Substitutions in an antibody Fv against an Ogr/Delta-type zinc finger protein

The starting design is an antibody Fv modelled across the strands and helices of a zinc finger Ogr/Delta-type domain-containing protein from Candidatus Levybacteria. All structures and binding effects described here come from computation rather than experiment.

The target, possibly one domain of the protein: MKTNSPKCYQCGSELILVKRVTEKTEGSHFPQTLTIYRCSNISCQEEKDRQEEKRIKLKEEKEAEKERRVKARKNGHLK

The starting Fv: VH: QVQLVESGGGLVKPGGSLRLSCAASGFTFSAYDMTWIRQAPGQGLEWVSYIDNYLGATYYADSVKGRFTISRDNAKNSLFLQMNSLRVEDTAVYYCARDQVTTGKLVWGQGTTVTVSS VL: DIQMTQSPSSLSASVGDRVTITCRASQSITNLLNWYQQKPGKAPKLLIYAANRLESGVPSRFSGSGSGTDFTLTISSLQPEDFATYYCQQVDPDMRFTFGQGTRLEIK

The two are predicted to dock like this:
């Protein structure tokens, strides 16, 4: 069990635990726990959140374009 | 722009069932945790249920455990609350909300009204 | 479980007054504490997040402070549109949310 708070590698501030999810797997003796931390420096965390929102949006646009290309090939519009 | 629109509320007798829906738009639904929060007439806010985006793990307030089931359909950008064995004390406005985990900020829908009465 | 207790449960005030509402946690919490304003028939509106961060579009007369167990929402000069019910909310990593019972702010 950790007794010291982990540190943000970007700004050195304390990290704060914000989410703990335990995986429930039938037959498992040792369920896994996912933990999510945020930076206690709010400005640092808000910039990380802004970058993550951009990444998610770009991923969505990339998947949407890929789907359009797949549909176009099925319809024979692209050779 | 983020929008959450609840539906499925109505009048139901004790012991009955209702299914609430929440339609999400303006954000990547699958990337966010979702929750239901209710407010009985003249009362405060009460958390009801939560579903995470990673494993689909579900959590319930003790007052609804065993009777309510939260679920999500990421392909349809939809959150659901199946409410069974309804009681008069379940009467409330039910809000759908999106949780930004790193800040704890919630984005709320407008609510849907559930009335449980004989 | 963590309980959030607001004080006062209600108060009357006049336009222009400075108003202070407090929220006390039953044990020390992180600064993931939010303040909401709610008017009748409407969903709660976020005012303050992370204890002291002003949400975009919220007037600067609203401010938040506190850490550990004691948190405060302050309205520096009360306006007619500020008469509402106010809630604090903490975020629990395991149990997600606990709300205070609310503070009803009425016109004197």
């Amino acid at each position: 069990m950790k007794t010291n708070s982990p540190k943000c590698y970007q700004c050195g501030s304390e990290l704060i635990l914000v989410k703990r999810v335990t995986e429930k797997t039938e037959g498992s003796h040792f369920p896994q726990t996912l933990t999510i931390y945020r930076c206690s420096n709010i400005s640092c965390q808000e910039e990380k959140d802004r970058q993550e929102e951009k990444r998610i949006k770009l991923k969505e646009e990339k998947e949407a374009e890929k789907e359009r290309r797949v549909k176009a090939r099925k319809n024979g519009h692209l050779k | 722009q983020v929008q959450l629109v609840e539906s499925g509320g109505g009048l139901v007798k004790p012991g009955g069932s209702l299914r609430l829906s929440c339609a999400a738009s303006g954000f990547t639904f699958s990337a966010y945790d979702m929750t239901w929060i209710r407010q009985a007439p003249g009362q405060g806010l009460e958390w009801v249920s939560y579903i995470d985006n990673y494993l689909g793990a579900t959590y319930y307030a003790d007052s609804v455990k065993g009777r309510f089931t939260i679920s999500r359909d990421n392909a349809k950008n939809s959150l659901f609350l199946q409410m069974n064995s309804l009681r008069v004390e379940d009467t409330a406005v039910y809000y759908c909300a999106r949780d930004q985990v790193t800040t704890g900020k919630l984005v709320w829908g407008q609510g849907t009204t559930v009335t449980v009465s004989s | 479980d963590i309980q959030m207790t607001q004080s006062p449960s209600s108060l009357s005030a006049s336009v222009g007054d400075r108003v202070t509402i407090t929220c006390r946690a039953s044990q020390s919490i992180t600064n993931l504490l939010n303040w909401y304003q709610q008017k009748p028939g409407k969903a709660p509106k976020l005012l303050i997040y992370a204890a002291n961060r002003l949400e975009s579009g919220v007037p600067s007369r609203f401010s938040g402070s506190g850490s550990g167990t004691d948190f405060t929402l302050t309205i520096s000069s009360l306006q007619p549109e500020d008469f509402a019910t106010y809630y604090c909310q903490q975020v629990d990593p395991d149990m997600r949310f606990t709300f205070g019972q609310g503070t009803r702010l009425e016109i004197k």

H: and L: mark the binder's heavy and light chains, each numbered sequentially, and target residues have no prefix. On the strands, H:Asp33 and H:Asp52 form salt bridges with Lys19, H:Val101 lies against Val18 and Lys19, and L:Pro93 and L:Asp94 hold Arg20. On the helices, light-chain residues meet Ile42 and Glu46, H:Thr102 reaches Asp49, and H:Thr28 rests on Ile56 and Glu60. Each mutant is made from and compared with the template, the best design so far.

1. What does L:p.Leu32Phe do in CDR-L1? Predicted affinity falls sharply. The leucine sits against Val18 and Arg38, whereas the mutant cannot be placed reliably on the target. A larger, rigid ring may not fit this space.

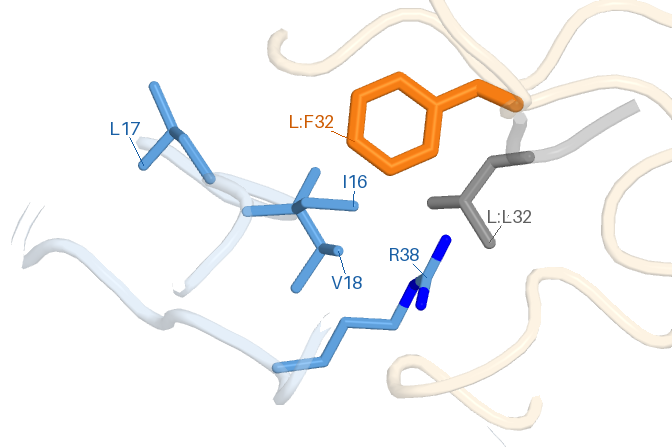
L:p.Leu32Phe overlaid on the template's pose near Ile16, Leu17, Val18 and Arg38, with the old side chain gray, the new one orange and target residues blue. In every panel, a dashed line is a polar contact in that particular model; the text goes by what most predictions agree on, which may be fewer bonds.

2. How does L:p.Arg96Phe fare in CDR-L3? Predicted affinity holds about level. Neither side chain keeps contact with the target, which may be why losing the charge matters little. Elsewhere, H:Ser30 takes over the Glu60 hydrogen bond from H:Thr28, and CDR-H1 gains contact with Glu53.

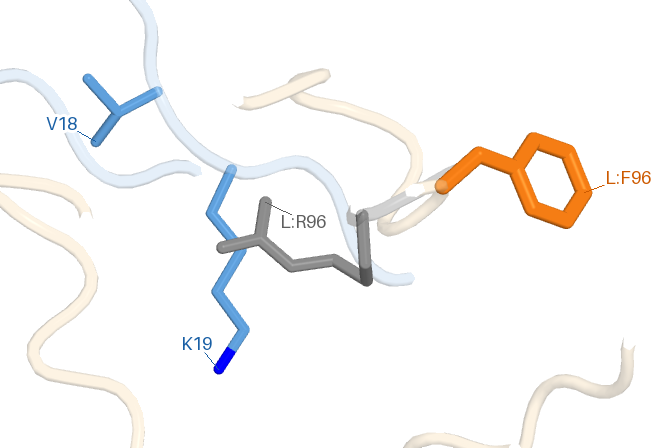
L:p.Arg96Phe with Val18 and Lys19.

3. What follows from H:p.Tyr32Glu in CDR-H1? There is a steep fall in predicted affinity. The tyrosine only grazes Glu53, and the mutant has no dependable binding position. Repulsion between neighbouring carboxylates is a plausible cause, as is the loss of the ring.

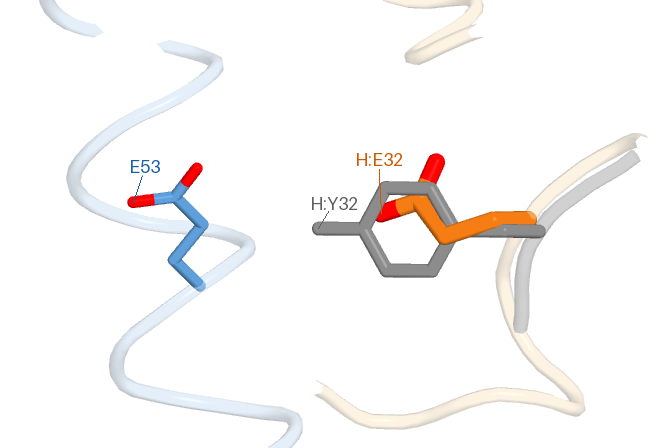
H:p.Tyr32Glu overlaid on the template's pose beside Glu53.

4. Does H:p.Thr28Phe in CDR-H1 make a difference? Predicted affinity hardly moves. The ring keeps threonine's contact with Ile56 and Glu60 and extends to Lys59 and Glu63, but the hydrogen bond to Glu60 goes. Broader packing may simply offset the lost bond.

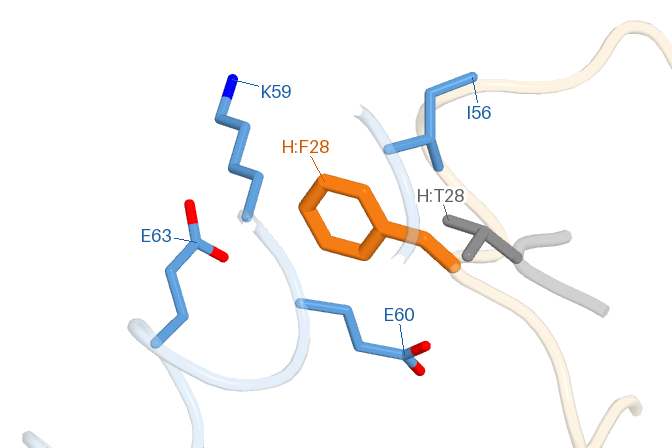
H:p.Thr28Phe with Ile56, Lys59, Glu60 and Glu63.

5. What happens with L:p.Asn31Leu in CDR-L1? Predicted affinity is essentially unchanged. Leucine cannot reproduce asparagine's hydrogen bond to Arg38 and merely brushes that residue, suggesting that the bond is dispensable. The Glu60 hydrogen bond again passes from H:Thr28 to H:Ser30.

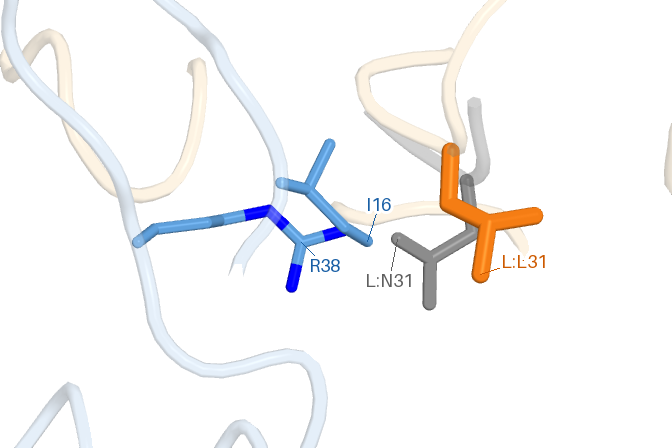
L:p.Asn31Leu with Ile16 and Arg38.

6. What is the effect of H:p.Tyr54Ile in CDR-H2? Predicted affinity rises, and this mutant becomes the template. Both side chains rest against Leu34, so the contacts alone do not explain the gain. A compact aliphatic group may suit that hydrophobic strand residue better than a phenol ring does.

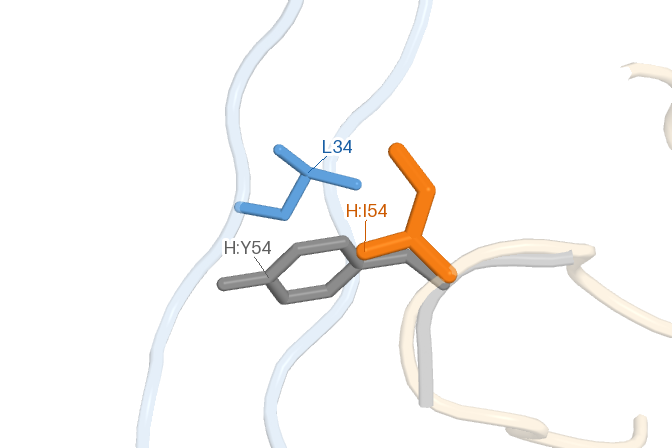
H:p.Tyr54Ile with Leu34.

7. How do H:p.Thr28His, H:p.Ala57Val, H:p.Thr102Lys and L:p.Asp94Glu act together? Predicted affinity falls. H:His28 and L:Glu94 preserve their predecessors' contacts, and H:Val57 skims Thr22 and Glu23 instead of Val21. In CDR-H3, H:Lys102 keeps the backbone hydrogen bond to Arg38 and lies along Ile36 and Arg38, but gives up Gln45 and the hydrogen bond to Asp49. H:Val101 also leaves Val18. These CDR-H3 losses may matter, though no substitution is isolated.

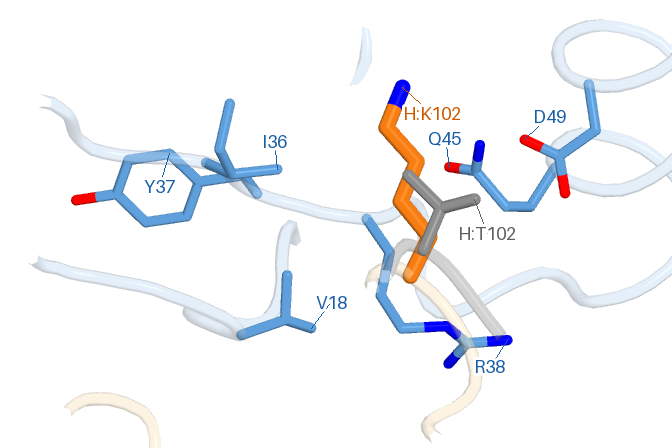
H:p.Thr102Lys with Ile36, Arg38, Gln45 and Asp49.

8. What comes of H:p.Leu55Val, H:p.Ala57Ser, H:p.Thr102Asp and L:p.Leu32Trp? Predicted affinity falls a long way, and no trustworthy complex emerges. The set shortens H:Leu55, which covers Val21, Gln32 and Leu34, and puts an acid near Asp49. It also places a ring where phenylalanine is poorly tolerated in mutant 1. Any of these could contribute.

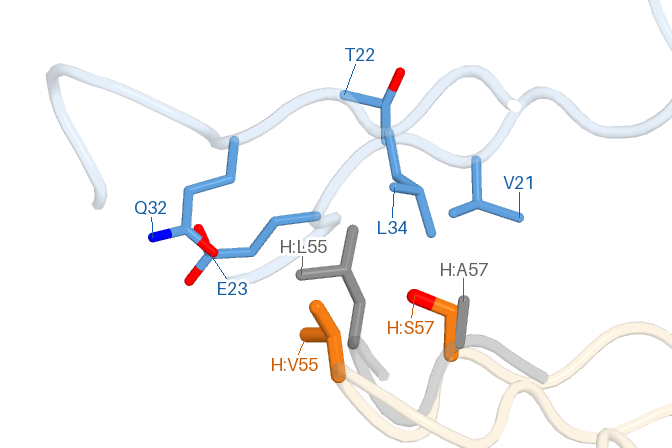
H:p.Leu55Val and H:p.Ala57Ser overlaid on the template's pose near Val21, Thr22, Glu23, Gln32 and Leu34.

9. What about H:p.Leu55Trp, H:p.Val101Asp, L:p.Thr30Leu and L:p.Asp92Met? Predicted affinity falls sharply, and the mutant's placement is uncertain. In the template, H:Val101 contacts Val18 and Lys19, L:Thr30 meets Ile16, and L:Asp92 just reaches Val18. Burying a charge against Val18 or crowding Val21 and Leu34 with tryptophan could be costly, but the effects cannot be separated.

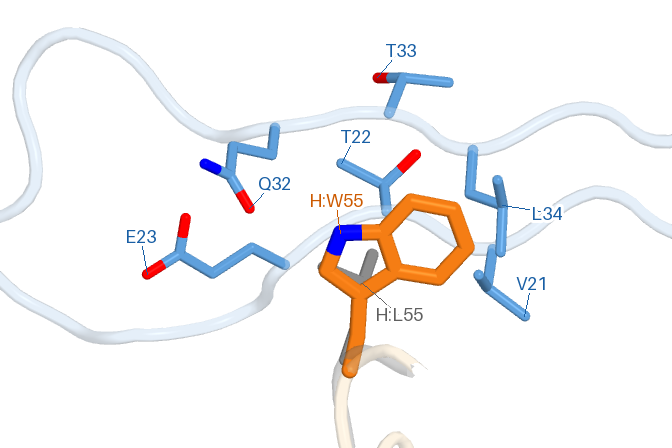
H:p.Leu55Trp overlaid on the template's pose near Val21, Glu23, Gln32 and Leu34.

10. Does H:p.Ala57His in CDR-H2 change anything? Predicted affinity stays much the same. Alanine scarcely reaches Val21, while histidine lies against Val21 and Thr22 and hydrogen-bonds to the Thr22 backbone. However, H:Asp52 loses its salt bridge to Lys19 and H:Ile54 leaves Leu34, so gains and losses appear to cancel.

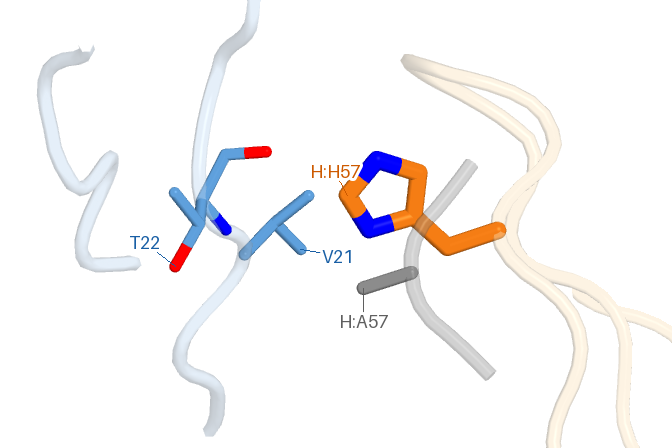
H:p.Ala57His with Val21 and Thr22.

11. Where do H:p.Asp33Pro, H:p.Asp52Asn, H:p.Asn53Ser and H:p.Ile54Glu lead? They bring a fall in predicted affinity. The aspartate salt bridges to Lys19 give way to a hydrogen bond from H:Asn52, packing from H:Tyr50 and a glancing touch from H:Pro33. H:Ser53 makes no lasting contact, and H:Glu54 abandons Leu34. Lost charge pairing and lost hydrophobic contact are both plausible causes.

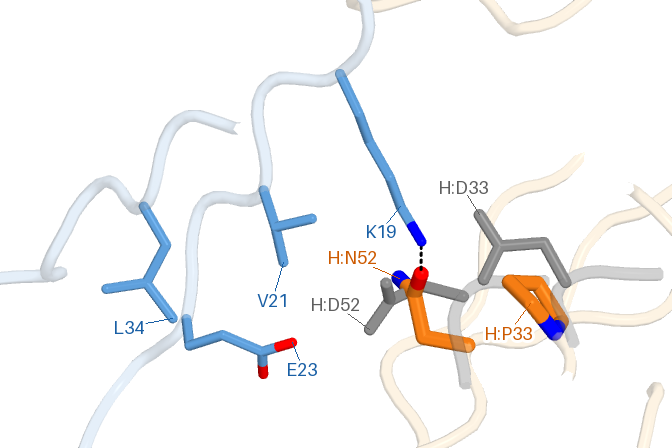
H:p.Asp52Asn and H:p.Asp33Pro with Lys19, Val21, Glu23 and Leu34.

12. How does L:p.Thr30Asn fare in CDR-L1? It leaves predicted affinity about where it is. Threonine's contact with Ile16 becomes marginal with asparagine, and L:Leu32 loosens from Val18 and Arg38. Close packing along this loop seems not to be essential.

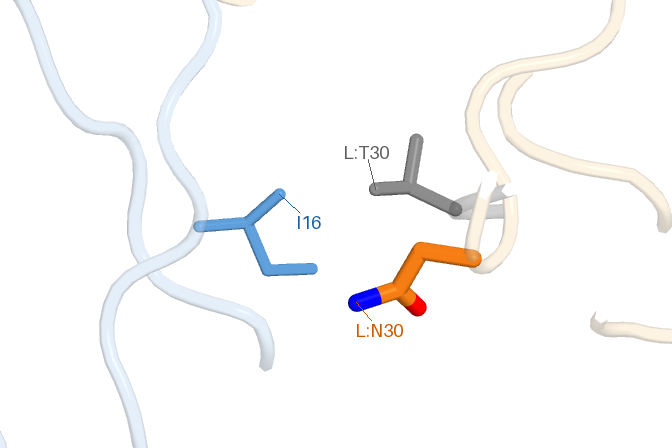
L:p.Thr30Asn with Ile16.

13. What does H:p.Thr102Ser do in CDR-H3? Predicted affinity rises, making this mutant the template. Serine retains the Gln45 contact and the Asp49 hydrogen bond, and rests against Arg38 in place of the backbone bond. H:Thr28 gains Glu53 and Lys57, while L:Asn31 and L:Leu32 release Arg38 and L:Arg53 loses its salt bridge to Glu46. Dropping the methyl while keeping the hydroxyl may let the Fv settle differently.

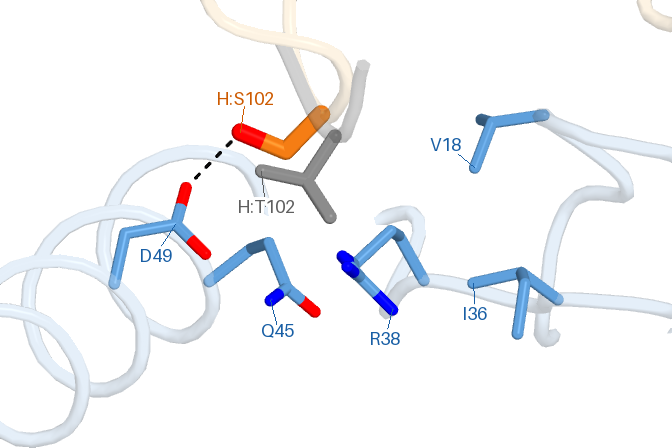
H:p.Thr102Ser with Val18, Ile36, Arg38, Gln45 and Asp49.

14. What follows from L:p.Asn31Gly in CDR-L1? Predicted affinity falls. The asparagine has no stable contact in this template, and glycine only brushes Arg38, so local contacts explain little. L:Leu32 regains Arg38, but H:Thr28 leaves Lys57 and the salt bridge from H:Lys105 to Glu46 breaks, suggesting an indirect cost.

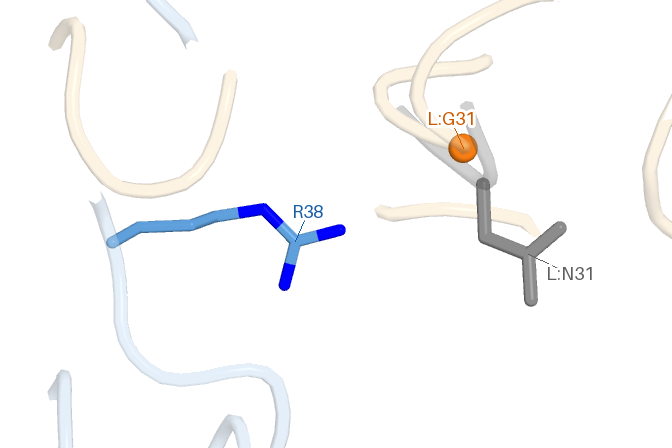
L:p.Asn31Gly with Arg38.

15. How do H:p.Ile54Met, H:p.Ser102Lys, L:p.Leu32Tyr and L:p.Pro93Phe combine? The fall in predicted affinity is large, and the complex cannot be modelled with confidence. In the template, L:Pro93 sits against Leu17 and pairs its backbone with that of Arg20, an arrangement its ring may stabilize. The lost hydroxyl near Asp49 and the aromatic replacement for L:Leu32 are also possible causes.

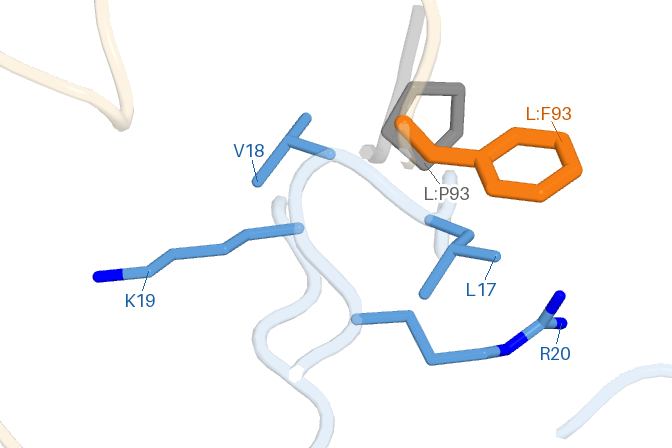
L:p.Pro93Phe overlaid on the template's pose near Leu17, Val18, Lys19 and Arg20.

16. What is the effect of H:p.Asn53Asp in CDR-H2? Predicted affinity falls steeply. A hydrogen bond to Lys19 becomes a salt bridge, which looks favorable in isolation. But H:Asp33 and H:Asp52 already flank that lysine, so another carboxylate may add repulsion and a cost for shedding water. H:Thr28 also loses Lys57, and H:Lys105 loses its bridge to Glu46.

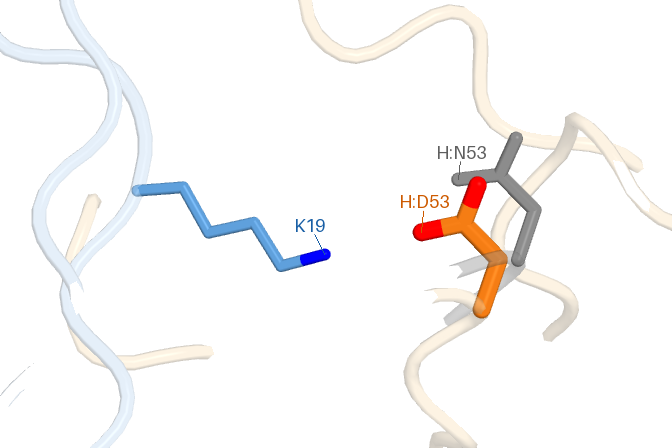
H:p.Asn53Asp with Lys19.

17. What comes of H:p.Ala31Gly, H:p.Asp52Asn, H:p.Leu55Lys and H:p.Ser102Arg? Predicted affinity falls heavily, with no reliable bound arrangement. The set removes a methyl near Ile56, neutralizes a partner of Lys19, puts a charge where leucine meets Val21, Glu23 and Leu34, and replaces the small serine beside Asp49 with a long side chain. Their individual shares are unknown.

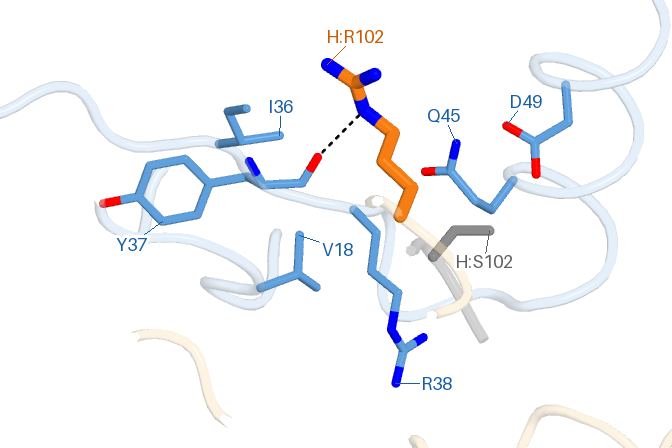
H:p.Ser102Arg overlaid on the template's pose near Ile36, Arg38, Gln45 and Asp49.

18. What happens with H:p.Asp99Leu, H:p.Lys105Arg, L:p.Asn31Gly and L:p.Met95Pro? Predicted affinity rises, and all four enter the template. In CDR-L3, L:Pro95 meets Val21 where methionine meets Lys19, and in CDR-H3, H:Arg105 preserves the Glu46 salt bridge. H:Leu99 and L:Gly31, like their predecessors, make no lasting contact. H:Ala57 and H:Tyr59 replace H:Leu55 on Val21, and H:Tyr59 hydrogen-bonds to the Thr22 backbone. This repacking may help, but no single substitution earns the credit, and the glycine alone is unfavorable in mutant 14.

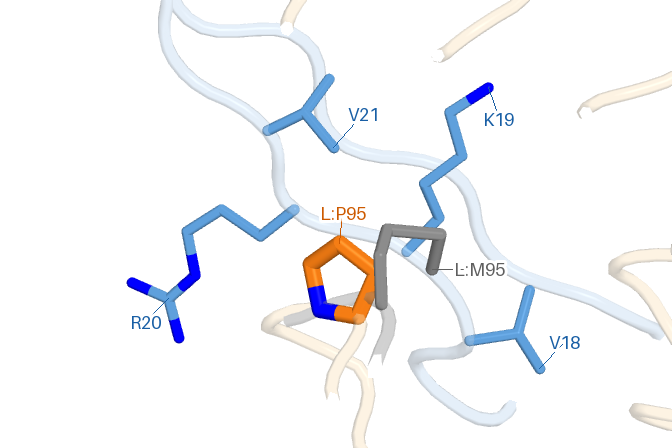
L:p.Met95Pro with Val18, Lys19, Arg20 and Val21.

Mutant 18 is the best design overall, with predicted affinity far above the start and an interface modelled with moderate confidence. It carries H:p.Tyr54Ile, H:p.Asp99Leu, H:p.Thr102Ser, H:p.Lys105Arg, L:p.Asn31Gly and L:p.Met95Pro.

Its sequence: VH: QVQLVESGGGLVKPGGSLRLSCAASGFTFSAYDMTWIRQAPGQGLEWVSYIDNILGATYYADSVKGRFTISRDNAKNSLFLQMNSLRVEDTAVYYCARLQVSTGRLVWGQGTTVTVSS VL: DIQMTQSPSSLSASVGDRVTITCRASQSITGLLNWYQQKPGKAPKLLIYAANRLESGVPSRFSGSGSGTDFTLTISSLQPEDFATYYCQQVDPDPRFTFGQGTRLEIK

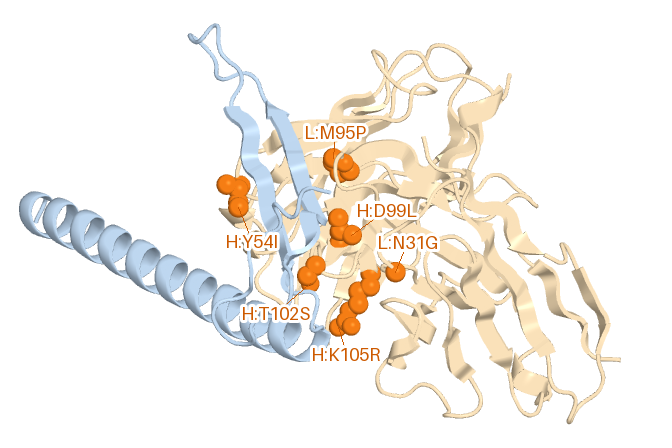
The final complex, with the target pale blue, the binder pale orange and side chains that differ from the start as orange spheres.

On the target's strands, the predictions favor surrounding Lys19 with acidic H:Asp33 and H:Asp52 and a neutral H:Asn53. Nonpolar contacts border this group: H:Ile54 and H:Leu55 on Leu34, H:Val101 on Val18, and H:Tyr59 and L:Pro95 on Val21. L:Pro93 and L:Asp94 hold Arg20 through backbone pairing and charge, though many of these positions are never tested alone.

On the helices, the predictions favor a small hydroxyl side chain, H:Ser102, at Gln45 and Asp49, a basic residue such as H:Arg105 facing Glu46, and H:Tyr32 beside Glu53. H:Thr28 and H:Ala57 tolerate larger residues without clear benefit. The changes to avoid, by these predictions, are an aromatic ring in place of L:Leu32, an acid in place of H:Tyr32 or H:Asn53 and, on the weaker evidence of combined substitutions, a charged residue in place of H:Ser102 or removal of the aspartates around Lys19.